A histidine sat on a helix of the target, with an alanine beside it and a valine one turn along, forming a small, mostly nonpolar patch next to several polar and charged side chains. The target was the addiction module toxin RelE from Comamonadaceae, and its partner was a 66-residue minibinder of three helices. The structures and the binding outcomes described here were all computational predictions, not experimental measurements.

Target sequence: MIWRFWTYVSASGRNDVQKSVDAYETYGRNKFERAVAHLAVSPKSQWDEPHGKKLKNEDPIYEIRYQAFNRQERALGFFDDDGGIFVIVLICYHKGRIYTPPNAIDTAHRRISQIRDHTATTAPLQIFGEDFPPHESQ

Starting binder: MESREARIRRELQELEEKAREIIAAMRAGDTRRSIRLLDELFDLAEKYGRRSGYVLALLRRIAASQ

That histidine was H38. In the starting model, the binder's second helix laid L38 and F42 across the target's R34, A37 and H38, while binder D39 hydrogen-bonded to the histidine. The third helix met target E33 through S52 and G53, and M26 on the first helix rested against the target's M1, I2 and V41. Each candidate was made from the best design so far and compared with it, and all changes were in the binder.

## Candidate 1

L38F+Y54E was disfavored by the calculation. On the second helix, the phenylalanine kept the leucine's contacts with target A37 and H38 and reached V41, while position 54 lost its faint touch on target E130 and D131. The binder shifted, and its M26 left target M1 and I2. The ring may have been too bulky, though the new glutamate could also have been responsible.

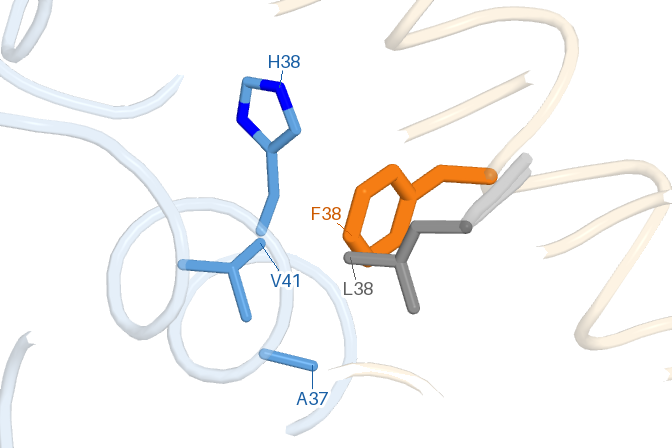
L38F is shown near target A37, H38 and V41, with the old side chain gray, the new one orange and target residues blue. Here and below, any dashes link polar atoms that lie close in one sampled model; the text goes by what most predictions agree on, which may be fewer bonds.

## Candidate 2

E16Y scored level with the starting design. The glutamate on the first helix had no lasting partner, and the tyrosine only grazed target H135, apparently too lightly to matter.

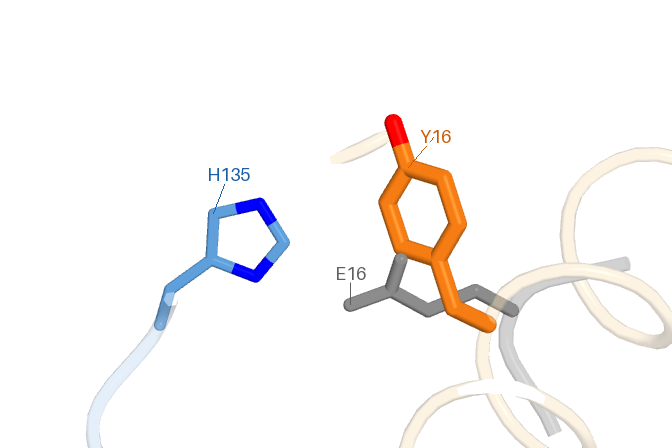
E16Y is shown with target H135.

## Candidate 3

L38Y+F42Y+D43P was predicted to impair binding severely. The complex could no longer be modelled reliably, so there were no new contacts to read. Binder L38 and F42 had covered the patch around target A37, and D43 had brushed target R34. A proline inside the second helix could have disrupted it, and the tyrosines could have crowded the patch, but these effects were not separated.

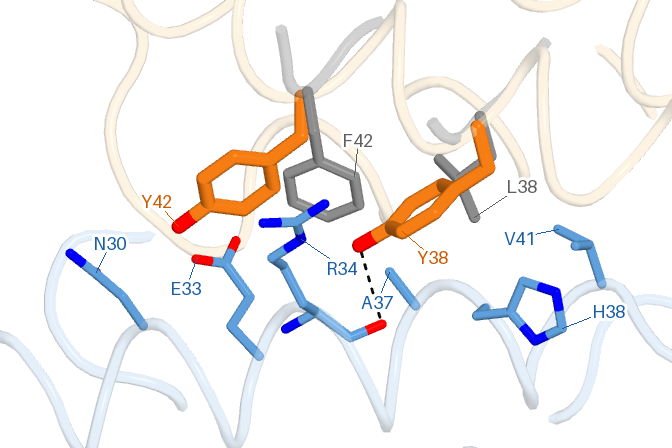
L38Y and F42Y are shown with target N30, E33, R34, A37, H38 and V41.

## Candidate 4

F42Q+R50H left predicted binding about where it was. The glutamine still lay against target R34 but gave up A37, and the histidine in the binder's loop lost the arginine's contact with target P133. Neither lost contact seemed essential, although new ones from binder I35 and R60 may have compensated.

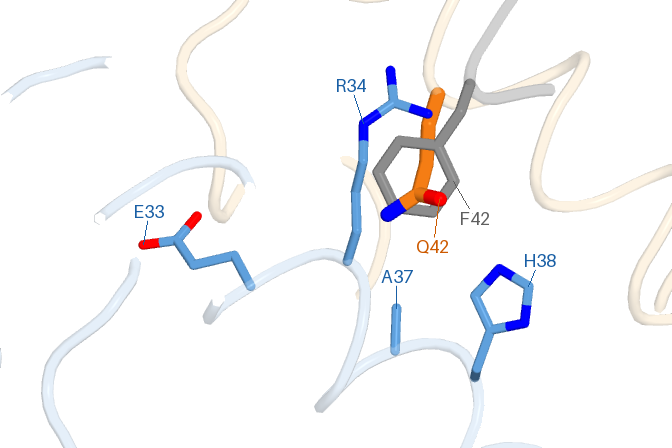
F42Q is shown with target E33, R34, A37 and H38.

## Candidate 5

The calculation was indifferent to S34D+L59Y. On the third helix, the tyrosine settled against target I2 and V41, where leucine had only skimmed I2, and the aspartate lost the serine's light touch on V41. The binder moved, and its M26 lost target M1, I2 and V41. One nonpolar contact seemed simply to have replaced another.

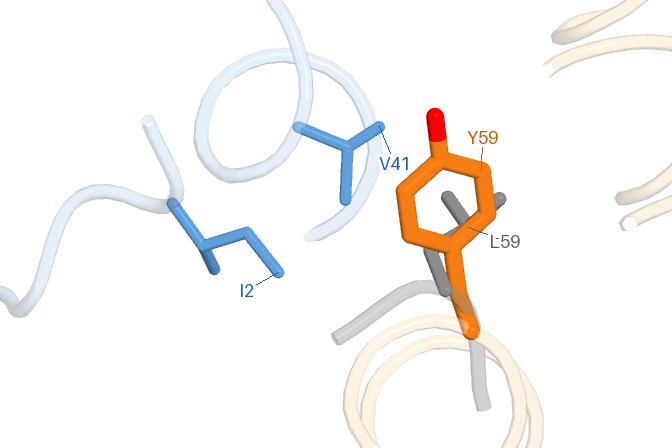
L59Y is shown with target I2 and V41, the old binder laid onto the new pose.

## Candidate 6

E5Y made no appreciable difference to predicted binding. It removed a negative charge on the first helix that had sat close to target E136, and the tyrosine found no partner. That repulsion, near the end of the target's chain, had probably cost little.

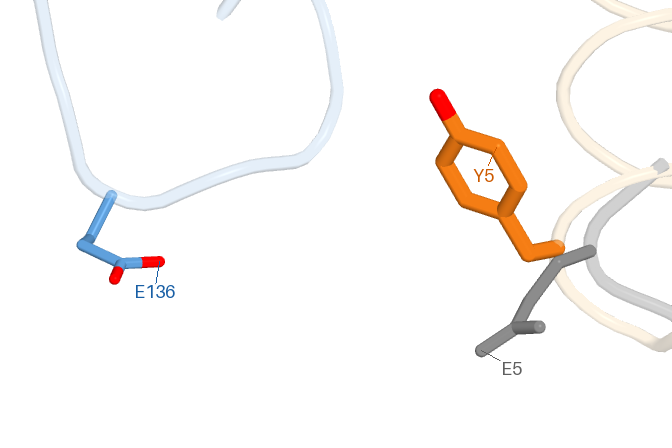
E5Y is shown with target E136.

## Candidate 7

R60I was strongly favored by the calculation and became the best design so far. On the third helix, the arginine had brushed target F5, and the isoleucine just reached target I2. Elsewhere, binder I35 gained target H38 and binder R61 gained target F132, while binder R50 lost target P133. These modest differences did not explain so large an effect. Possibly a long, charged side chain had been a poor fit beside this largely nonpolar surface.

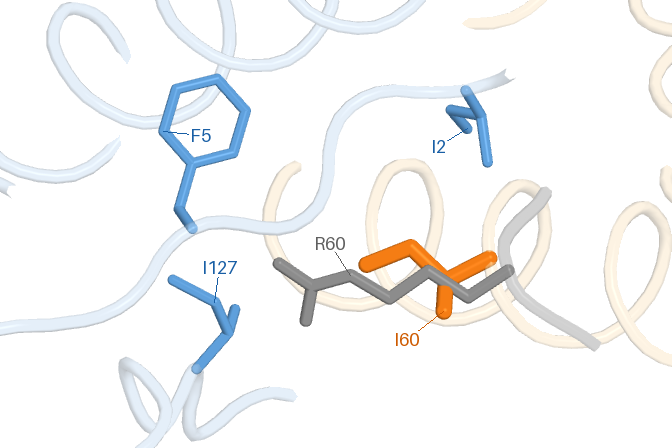
R60I is shown with target I2, F5 and I127.

## Candidate 8

F42L scored about the same as the design carrying R60I. Like the earlier glutamine, leucine kept target R34 and lost A37. Binder D43 gained a salt bridge to target R34, while binder S52 lost its hold on target N30 and E33. With this single change, the aromatic ring appeared dispensable.

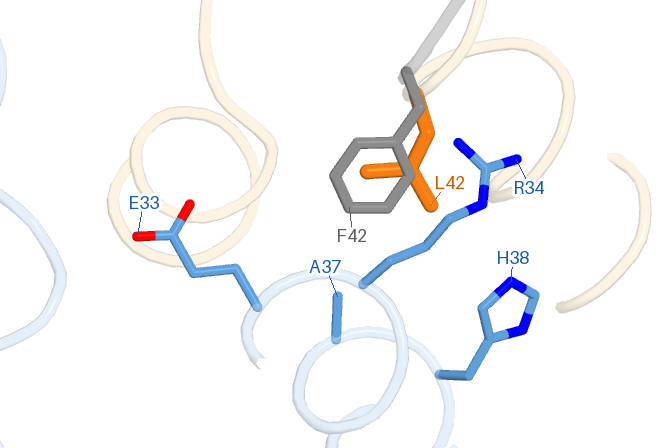
F42L is shown with target E33, R34, A37 and H38.

## Candidate 9

R27N+L59V was predicted to improve binding, and both changes were carried forward alongside R60I. On the first helix, the asparagine lightly met target M1, where arginine had found no partner. The valine skimmed both target I2 and V41, rather than I2 alone, and binder I60 now lay against target R4. Shorter side chains may have fitted more easily around the start of the target's chain, but neither change could be credited alone.

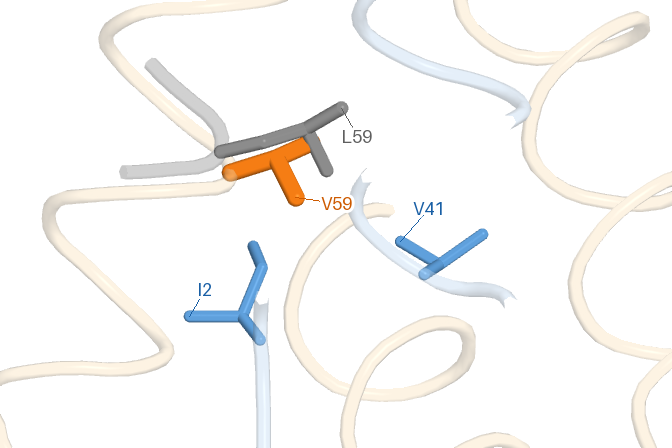
L59V is shown with target I2 and V41.

## Candidate 10

R4P+R50F+S52A scored far below the best design so far. The alanine, at the start of the third helix, stayed against target N30 but lost the serine's hydrogen bonds to N30 and E33. Neither the proline nor the phenylalanine engaged the target. The lost bonds may have contributed, as may a proline in the first helix or an exposed ring on the loop.

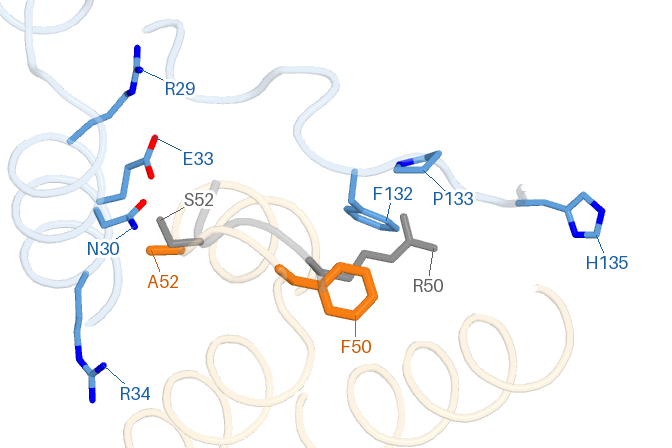
S52A and R50F are shown with target residues including N30, E33, F132 and P133.

## Candidate 11

G53S+V59A+R61E was heavily disfavored by the calculation, and no dependable binding geometry emerged. Binder G53 had hydrogen-bonded to target E33 through its backbone, V59 had skimmed target I2 and V41, and R61 had rested on target F132. A side chain at 53 may have obstructed that close approach. Alternatively, the glutamate may have been repelled by the acidic target loop nearby.

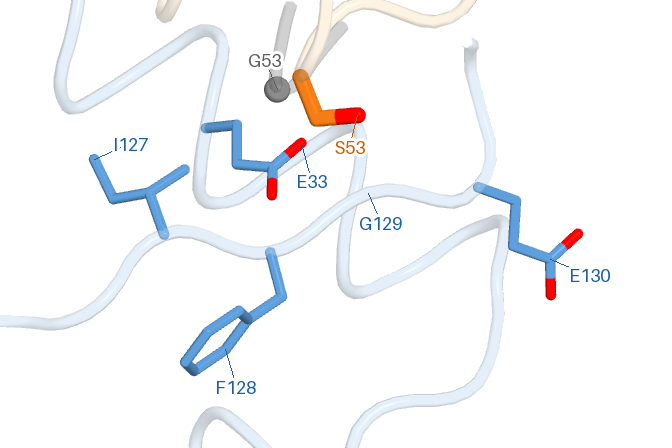
G53S is shown with target E33, I127, F128, G129 and E130.

## Candidate 12

I8R+L12R+M26V scored above the best design so far and took its place, with all three changes retained. The valine kept the methionine's contacts with target M1, I2 and V41, and binder S34 now sat against V41 too. Positions 8 and 12, also on the first helix, made no regular contact before or after. A compact valine may have suited the patch, but an indirect effect of the arginines could not be excluded.

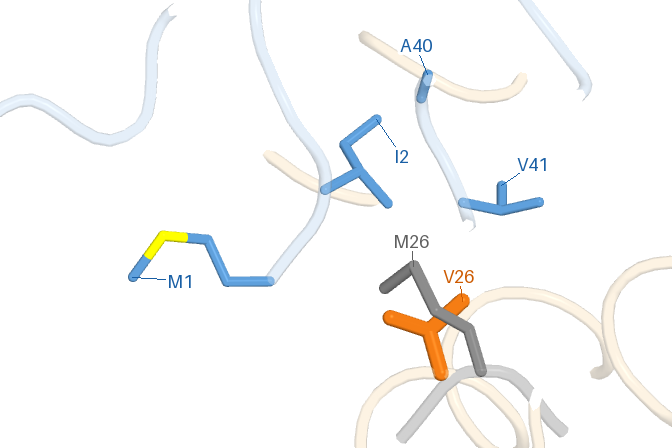
M26V is shown with target M1, I2, A40 and V41.

## Candidate 13

F42L+S52A+A57K was neither favored nor disfavored. Leucine again lost target A37, and the alanine at 52 exchanged its predecessor's hydrogen bonds for plain contact with target E33 and R34. On the third helix, where A57 had been idle, lysine reached target I127 and F132 and hydrogen-bonded to the I127 backbone. Binder R51 also formed a salt bridge with target E33. Such gains may have offset the loss of the serine.

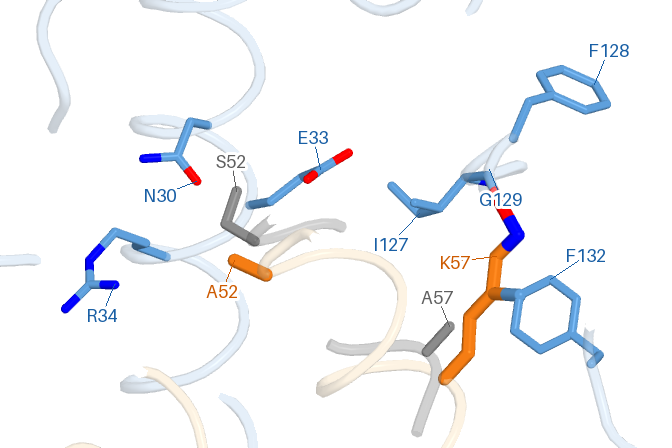
S52A and A57K are shown with target residues including N30, E33, R34, I127 and F132.

## Candidate 14

I35V+G53A+R61F was predicted to impair binding. The valine still met target H38, the alanine kept the backbone bond to target E33, and the phenylalanine gained target F132 and P134, which R61 had not been engaging. Binder L56, however, lost target E33. As with the earlier serine, extra bulk at 53 was a plausible cause, though it was never tested alone.

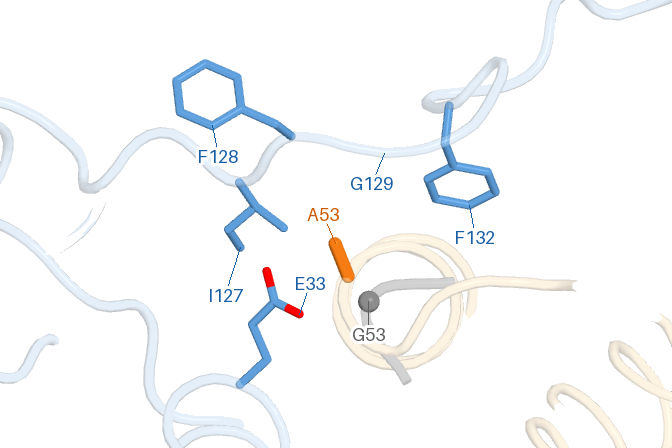
G53A is shown with target E33, I127, F128, G129 and F132.

## Candidate 15

With A57K+S65A, predicted binding held steady. Unlike the alanine it replaced, the lysine lay against target I127 and formed a salt bridge with D131, while position 65 remained out of contact. An exposed charge pair often gains little over contact with water, which may explain the result.

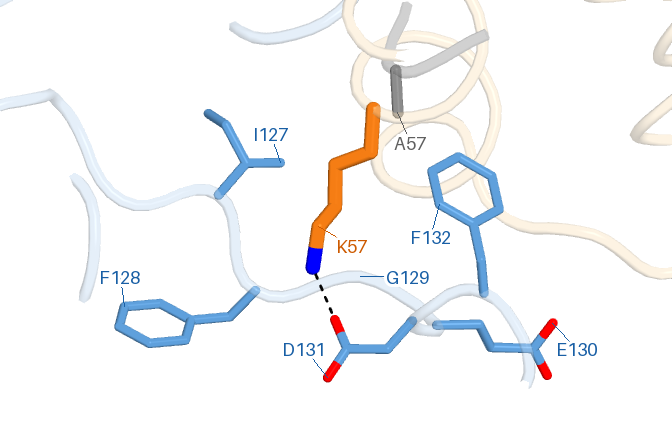
A57K is shown with the target's I127 through F132.

## Candidate 16

R51K+A57R+V59N also scored on a par with the best design so far. The arginine at 57 met target I127, bonded to its backbone and paired with D131. The asparagine retained only the valine's light touch on target I2, and loop position 51 stayed unengaged. Once more, reaching this target loop brought no net gain.

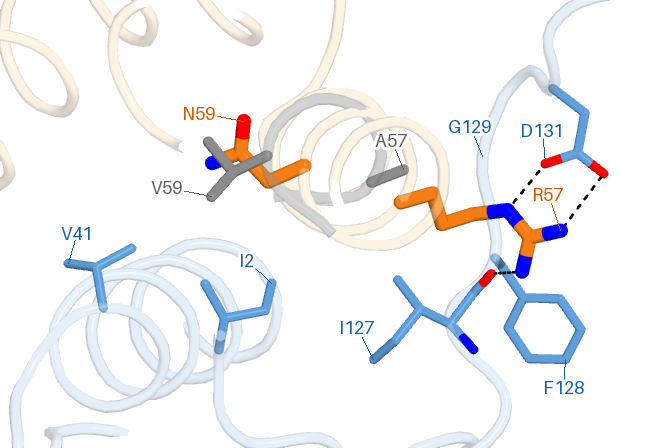
A57R and V59N are shown with target residues including I2, V41, I127 and D131.

## Candidate 17

The calculation disfavored I35N+S52A. The asparagine stayed against target H38 and added a hydrogen bond to it, but the alanine could only rest against target N30 and E33, without the serine's bonds. Binder T31 and S34 also lost contacts along the target's V41 to P43. Losing the hydroxyl may have hurt here, with nothing like candidate 13's gains to offset it.

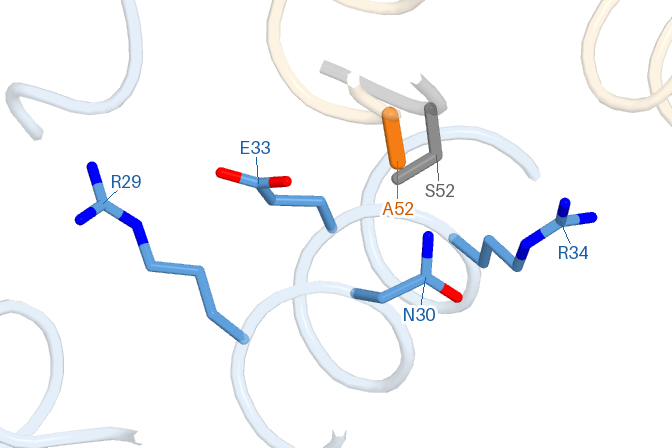
S52A is shown with target R29, N30, E33 and R34.

## Candidate 18

I35H+L56M+I60T produced no clear shift in predicted binding. The histidine kept the contact with target H38 and added hydrogen bonds to its backbone and to target S42. Methionine held target A37 and gained A40, but lost the leucine's contacts with E33, V36 and I127. Threonine still grazed target I2. Its tolerance hinted that the earlier gain at 60 came more from removing arginine than from adding isoleucine.

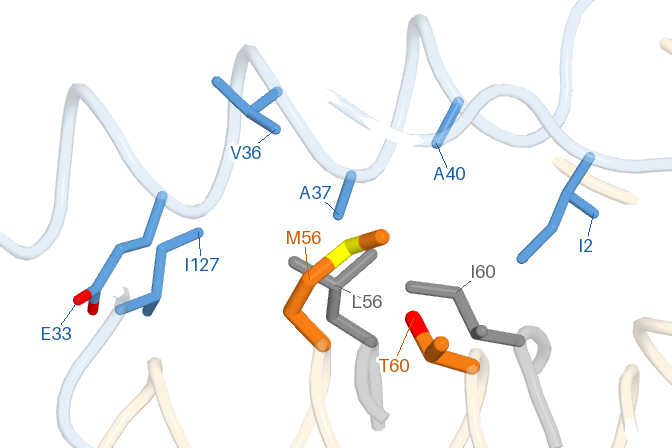
L56M and I60T are shown with target I2, E33, V36, A37, A40 and I127.

## Candidate 19

E16Y, tried on this later background, again scored about even. The tyrosine brushed target F132, where glutamate had made no contact. Binder R50, Y54 and R61 picked up contacts with target E130 and P133, to no evident benefit.

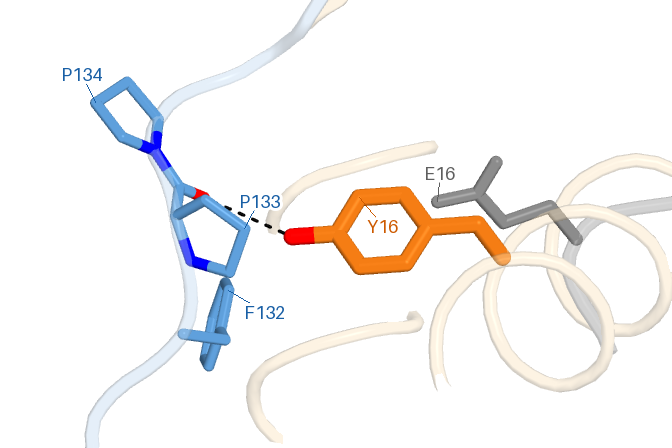
E16Y is shown with target F132, P133 and P134.

## The final design and the site

The overall best was candidate 12, carrying I8R+L12R+M26V+R27N+L59V+R60I. It was predicted to bind far better than the starting design, and its interface was modelled with confidence.

Final binder: MESREARRRRERQELEEKAREIIAAVNAGDTRRSIRLLDELFDLAEKYGRRSGYVLALVIRIAASQ

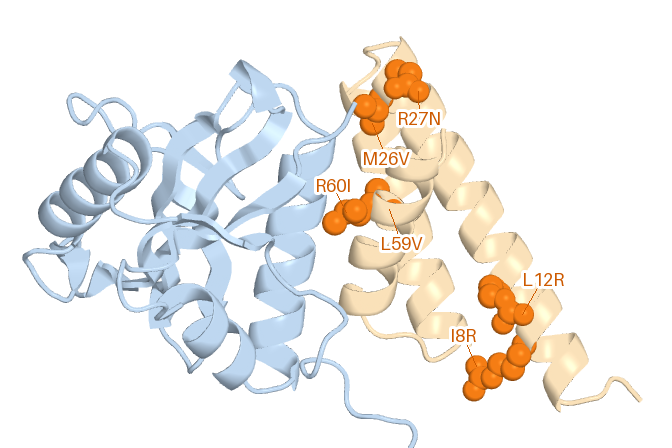
The whole final complex is shown with the target pale blue, the binder pale orange and the side chains that differ from the start as orange spheres.

The predictions favored a binder that covered the target's nonpolar surface with modest aliphatic side chains. Binder L38 and I35 lay against target H38, L38 and L56 covered target A37, and V26, S34 and A63 met the patch formed by target M1, I2 and V41. Nearby, the favored designs had short, uncharged residues at 27, 59 and 60, with N27 bonding to the backbone of target M1. Binder T31 rested against target S42, P43 and Q46, and position 42, beside target R34, accepted phenylalanine, leucine or glutamine.

The favored polar contacts lay along the same target helix. Binder D39 paired with target R34 and H38, the S52 hydroxyl bonded to target N30 and E33, and G53 offered its backbone to E33.

The clearest thing to avoid was arginine at 60. Aromatic rings at 38, any side chain at 53, helical prolines and, less consistently, alanine at 52 also appeared in disfavored candidates, though always alongside other changes. Extra contacts with the target's tail, from I127 onward, brought no predicted gain by themselves, so the calculation pointed instead to a close fit around the target's H38 and the start of its chain.